The starting design is a 122-residue nanobody against a DUF1871 domain-containing protein from Burkholderiaceae, and it meets a largely helical site with all three CDR loops.

Target sequence: MKRAFIGLDLEVKKVLLKEWDPIGVGASPEADDEYNSYVQGISRMLREEKTVDELYSYLRWIEVEHIGLDGDELHTRTVAHRLMNLDKATR

Starting design: EVQLQASGGGLVQAGGSLRLSCAASGSIFGPPVMAWYRQSPGKERELVAKSFGRRTNYADSVKGRFTISNDAAKNTVDLQMNSLKPEDTAVYYCNANVPSFSGGSFGVLDVWGQGTQVTVSS

The structures and binding outcomes described here are computed predictions, and none has been measured. Residues are numbered sequentially along each chain, with no antibody numbering scheme.

In CDR1, the binder's F29 lies against target R44 and M45, and P31 against target S37 and Y38. Binder P32 hydrogen-bonds through its backbone to target H66, and V33 touches target W61 and H66. In CDR2, binder F52 covers target H66, I67 and G68, while the G53 backbone also bonds to H66. Binder R54 touches target E34, forms a salt bridge with D33 and sits near the like charge of K2, and binder R55 touches target I23. In CDR3, binder P99, F101, F106 and V108 gather around target Y58 and W61, with F101 extending to target M45, K50 and E54.

Each design is compared with the working design, meaning the best one so far. All substitutions are in the binder.

In the F52->L variant, the predicted interaction with the target is strengthened. The CDR2 phenylalanine presses against target H66, I67 and G68, whereas leucine only grazes E65, H66 and I67. Less contact is favored here, perhaps because a rigid ring fits awkwardly where the target helix ends and a smaller side chain lets the loop settle. L52 enters the working design.

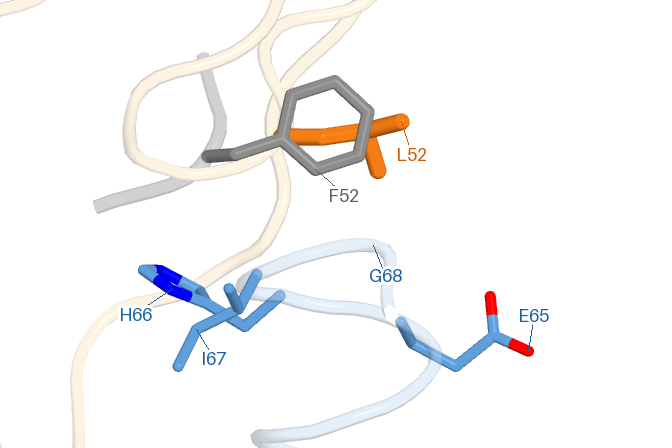
F52->L beside target E65, H66, I67 and G68, with the old side chain in gray, the new one in orange and target residues in blue. In every panel, a dashed line is a polar contact in that particular model; the discussion ignores those that don't recur across predictions.

The way I see it, F106->G is a large loss for predicted binding. The CDR3 ring rests on target S57, Y58 and W61, and with glycine the binder has no reliable placement. Removing the ring probably uncovers the target's aromatic patch, and glycine may also loosen the loop. F106 stays.

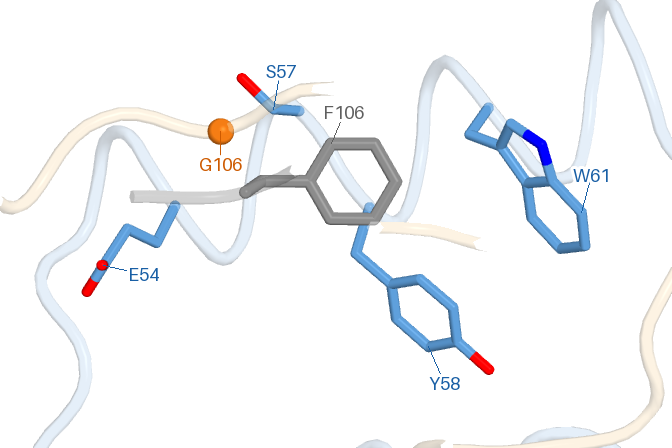
F106->G with target E54, S57, Y58 and W61.

With F29->N and L52->V together, the binder is predicted to bind less tightly. In the working design, F29 spans target G41, R44, M45 and Y58, but the small, polar asparagine only brushes G41 and R44. Valine, like leucine, makes light contact around target E65 to G68. Binder F101 exchanges its packing against target K50 for a backbone hydrogen bond, and binder S105 gains one to target E54. Either substitution could be responsible, and neither is kept.

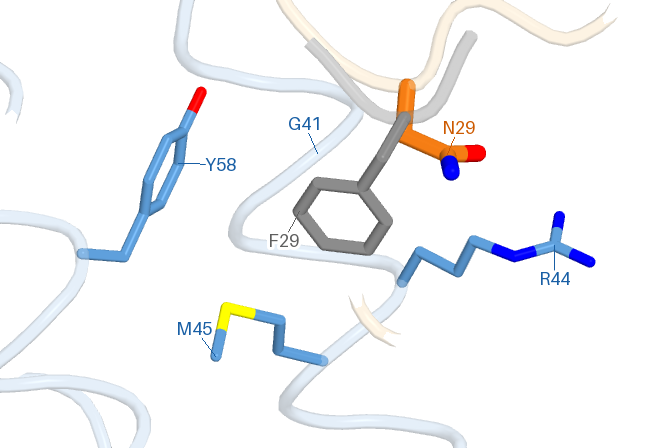
F29->N with target G41, R44, M45 and Y58.

In the P31->Y variant, the modelled interaction is greatly weakened. This CDR1 proline nestles against target S37, Y38 and H66, while the tyrosine version yields no dependable complex. The likely explanation is that a large ring lacks room there, or that the loop needs proline's restricted backbone. P31 is retained.

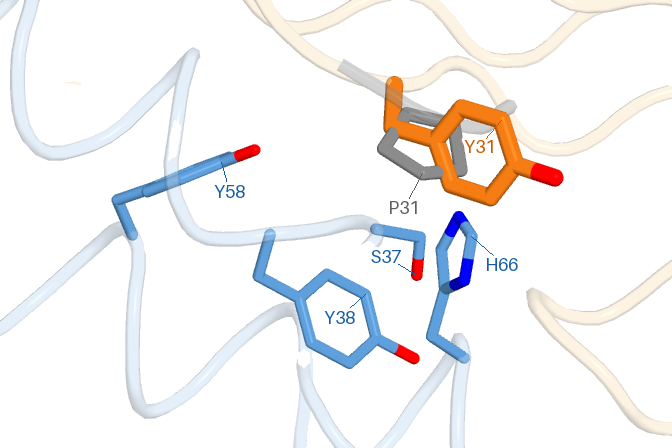
P31->Y with target S37, Y38, Y58 and H66.

I read P99->L as a large loss for computed binding. The proline in CDR3 sits against target Y58 and W61, and with leucine the binder's position becomes uncertain. Proline rings stack well on aromatic faces and also constrain a loop, so hydrophobicity alone may be an inadequate replacement. P99 remains.

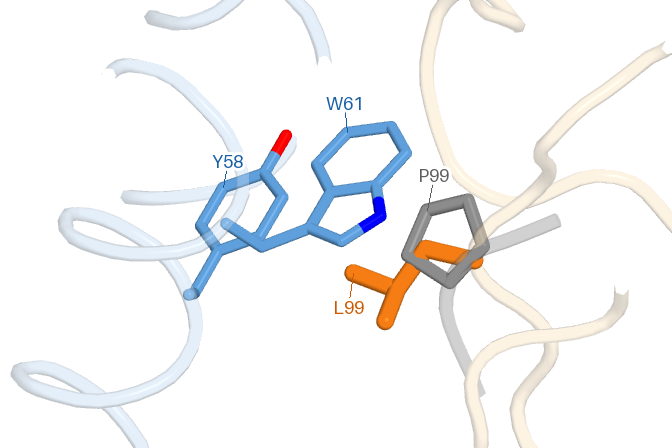
P99->L with target Y58 and W61.

With G53->L, the binder is expected to bind more tightly. Glycine in this CDR2 position offers only a backbone-to-backbone hydrogen bond with target H66. Leucine preserves that bond and adds packing against H66 and I67, plausibly covering nonpolar surface that glycine leaves open. L53 joins L52 in the working design.

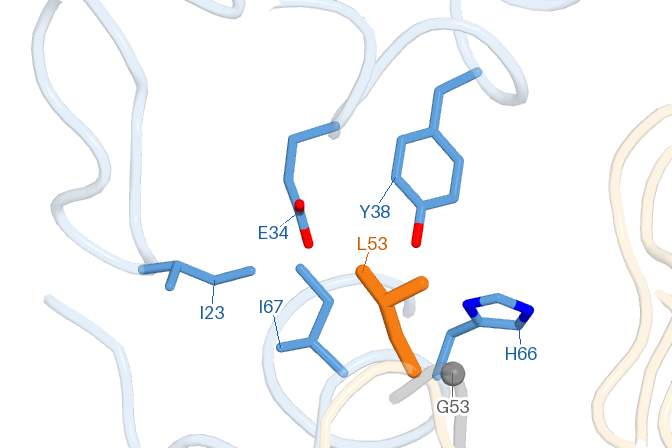
G53->L with target I23, E34, Y38, H66 and I67.

In the F29->Q variant, the predicted interaction is preserved. Glutamine gives up the ring's contacts with target G41, R44, M45 and Y58, retaining just a light touch on R44. Binder F101 picks up target G41 and Y58 as it leaves target K50, and the backbone of binder G103 bonds to that lysine. CDR3 may therefore compensate for the missing ring. With no advantage to the change, F29 stays.

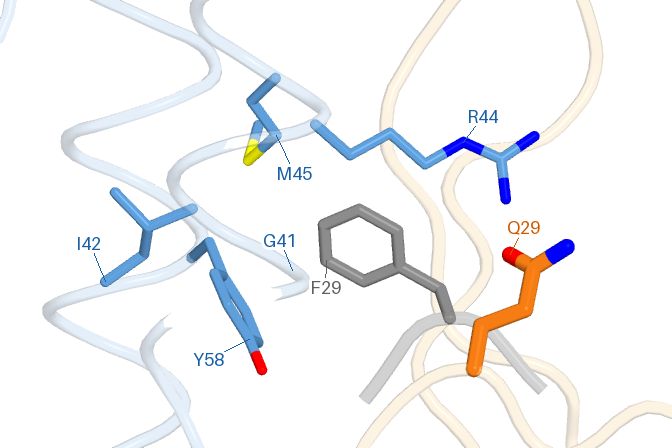
F29->Q with target G41, I42, R44, M45 and Y58.

As I see it, P31->F is a major loss for predicted binding. Proline's fit against target S37, Y38 and H66 gives way to a complex that cannot be placed with confidence. Phenylalanine fares like tyrosine, which points away from the hydroxyl and toward bulk or the loss of proline itself. The working design is unchanged.

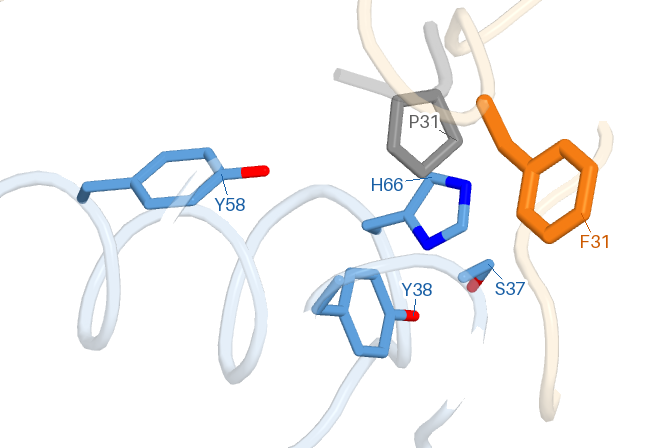
P31->F with target S37, Y38, Y58 and H66.

With P99->M, the binder is modelled as binding far less tightly. Methionine still reaches target Y58 and W61, as proline does. Binder F106, however, leaves target W61 and picks up M45, while binder P31 gains a backbone hydrogen bond to target H66. These shifts do not fully explain so large a drop, but together with the leucine result they suggest that proline sets the shape of CDR3. P99 is kept.

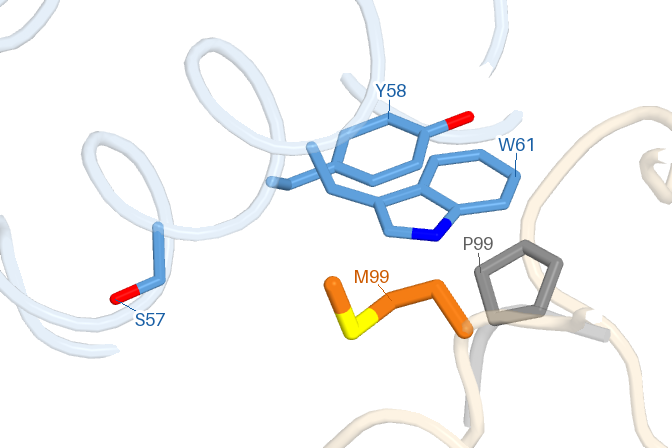
P99->M with target S57, Y58 and W61.

In the L52->F variant, which restores the original residue, the computed interaction is much weaker. Leucine skims target E65 to G68, whereas the ring presses into I62, H66 and I67. Binder P32 loses its backbone bond to target H66, binder F29 slides from target G41 and Y58 toward E48 and K50, and binder S27 bonds to target R44. The ring seems to displace CDR1 from its seat. L52 stays.

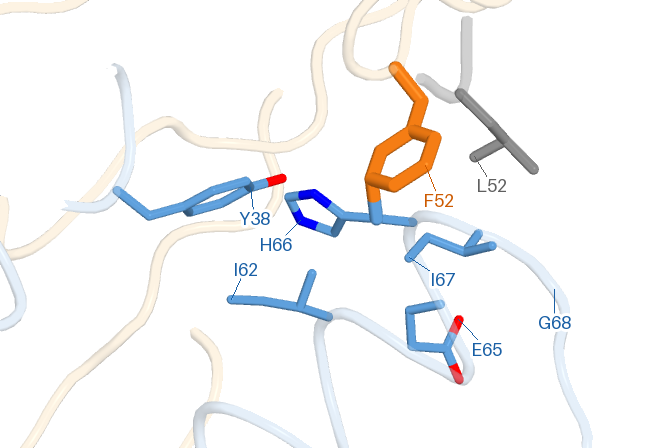
L52->F with target Y38, I62, E65, H66, I67 and G68.

To my eye, P32->K is a large loss for modelled binding. The CDR1 proline's backbone bond to target H66 disappears, and lysine only brushes W61 and H66. Binder F29 comes away from target R44, M45 and Y58, although binder P31, L52 and F101 gain contacts with target W61, E65 and G41, respectively. Proline probably holds the backbone in the orientation that the bond requires. P32 is retained.

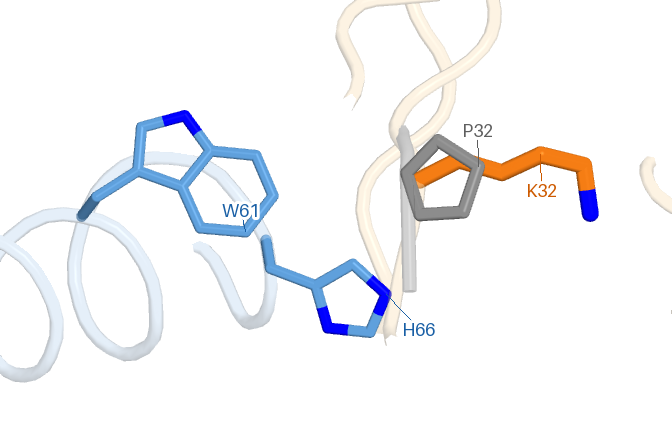
P32->K with target W61 and H66.

With R55->S and G107->E together, the binder is predicted to bind more tightly. In CDR2, R55 by now rests against target G68, and serine makes no lasting contact. Position 107 in CDR3 has no consistent target contact as either glycine or glutamate. Binder R54 gains packing against target E34. The benefit may be indirect, through loop shape or a less positive charge, and cannot be assigned to either substitution. Both enter the working design.

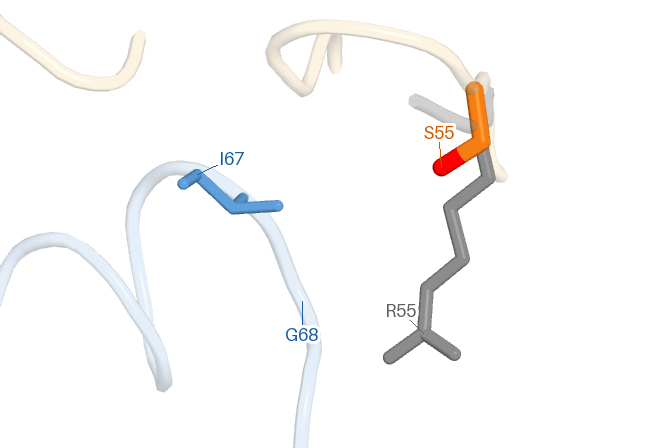
R55->S with target I67 and G68.

When P99->L is made in this updated background, the predicted interaction is again greatly weakened. Proline's contacts with target Y58 and W61 are replaced by no trustworthy binding arrangement. The intervening substitutions do not make leucine acceptable, which supports a need for proline itself. P99 stays.

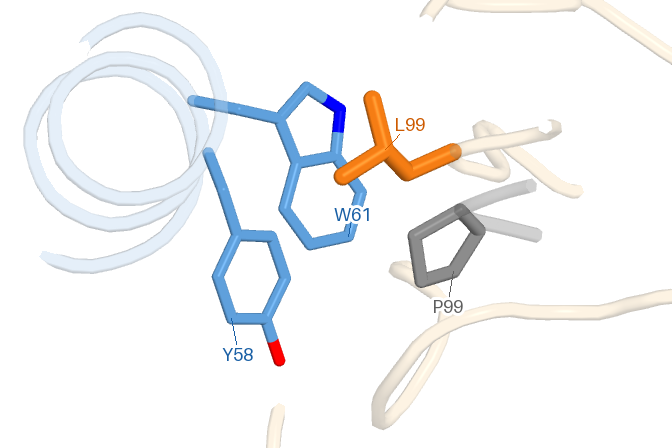
P99->L with target Y58 and W61.

In my reading, L53->V with E107->S is a non-event for predicted binding. Valine keeps leucine's backbone bond to target H66 and its packing against H66 and I67, and position 107 still makes no sustained contact. Binder R54 trades its salt bridge and packing with target E34 for a backbone bond and packing with I67, and binder L52 settles against target H66. A smaller aliphatic residue seems adequate at 53, and glutamate seems dispensable at 107. Neither substitution is adopted.

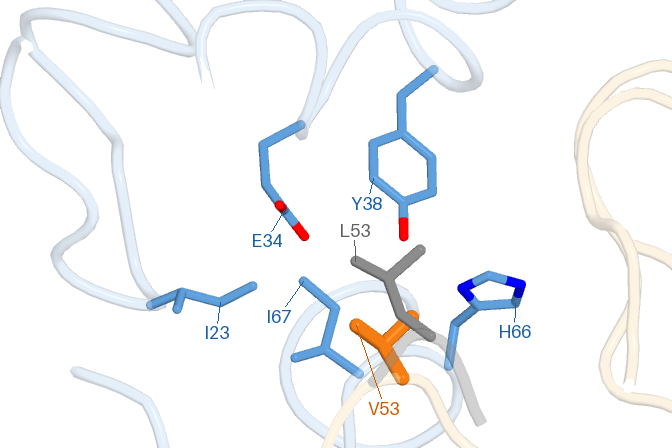
L53->V with target I23, E34, Y38, H66 and I67.

With S105->N and V108->F, both in CDR3, the binder is expected to bind less tightly. Asparagine loses serine's faint contact with target E54, while phenylalanine extends valine's contact with target W61 to include Y58. Binder F106 leaves W61 and picks up target M45, and binder R54 loses packing with target E34. Binder V33 gains contact with target E65, and binder N97 bonds to W61. The new ring may compete with F106, though the pair prevents a firm attribution. Both are dropped.

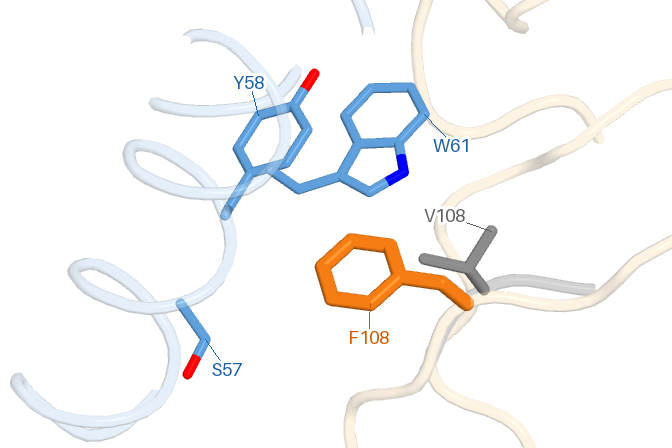
V108->F with target S57, Y58 and W61.

In the L52->F variant of the current working design, the modelled interaction is greatly weakened. The ring lies firmly against target E65, I67 and G68, which leucine only skims. Binder V33 gains contact with target E65, and the binder's own K50 forms a salt bridge with it. However, binder L53 loses packing with target H66, as does binder R54 with target E34. Once more, the ring appears to unsettle other contacts, so L52 remains.

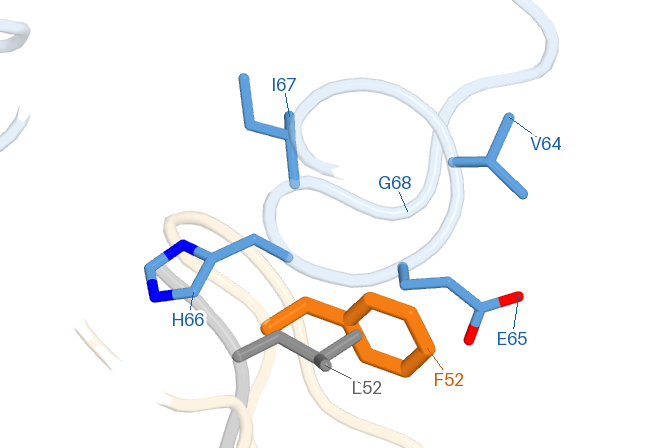
L52->F with target V64, E65, H66, I67 and G68.

With F29->M and L53->M, the binder is predicted to bind about as tightly. M29 retains only target R44 from the ring's broader footprint. M53 keeps the backbone bond and the H66 and I67 contacts, and also reaches target I23, E34 and Y38, while binder R54 loses packing with E34. The substitutions may offset one another, or each may matter little. Neither is carried forward.

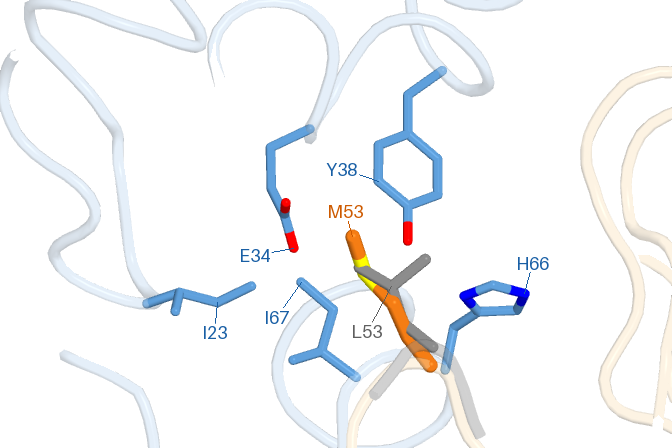
L53->M with target I23, E34, Y38, H66 and I67.

The best design overall carries F52->L, G53->L, R55->S and G107->E. It is predicted to bind far better than the starting design, and its interface is modelled with confidence.

Final design: EVQLQASGGGLVQAGGSLRLSCAASGSIFGPPVMAWYRQSPGKERELVAKSLLRSTNYADSVKGRFTISNDAAKNTVDLQMNSLKPEDTAVYYCNANVPSFSGGSFEVLDVWGQGTQVTVSS

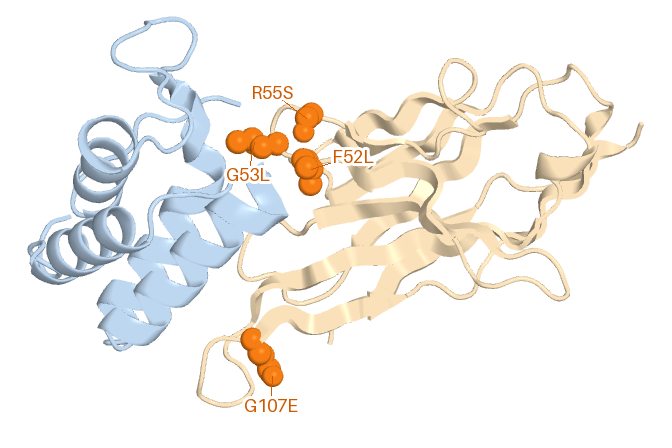
The whole final complex, with the target in pale blue, the binder in pale orange and side chains that differ from the start as orange spheres.

The predictions favor a binder that covers target Y58 and W61 and holds target H66 through backbone hydrogen bonds from positions 32 and 53. They favor proline at binder positions 31, 32 and 99 and an aromatic ring at 106, supported by V33 and V108 against target W61. F101 covers target M45, K50 and E54, and R54 pairs with target E34, though neither binder residue is tested by substitution.

In CDR2, the predictions favor leucine at 52 and a nonpolar side chain at 53 against target H66 and I67. Leucine serves at 53, and valine and methionine appear tolerated in paired substitutions. Position 29 is more forgiving than its broad contacts suggest, while S55 and E107 are favored as a pair without steadily touching the target. The changes to avoid are aromatic rings at 31 or 52, replacement of the interface prolines, and removal of the ring at 106. Extra bulk at 108 also deserves caution, since added contact may come at the expense of a neighbor's hold on the target.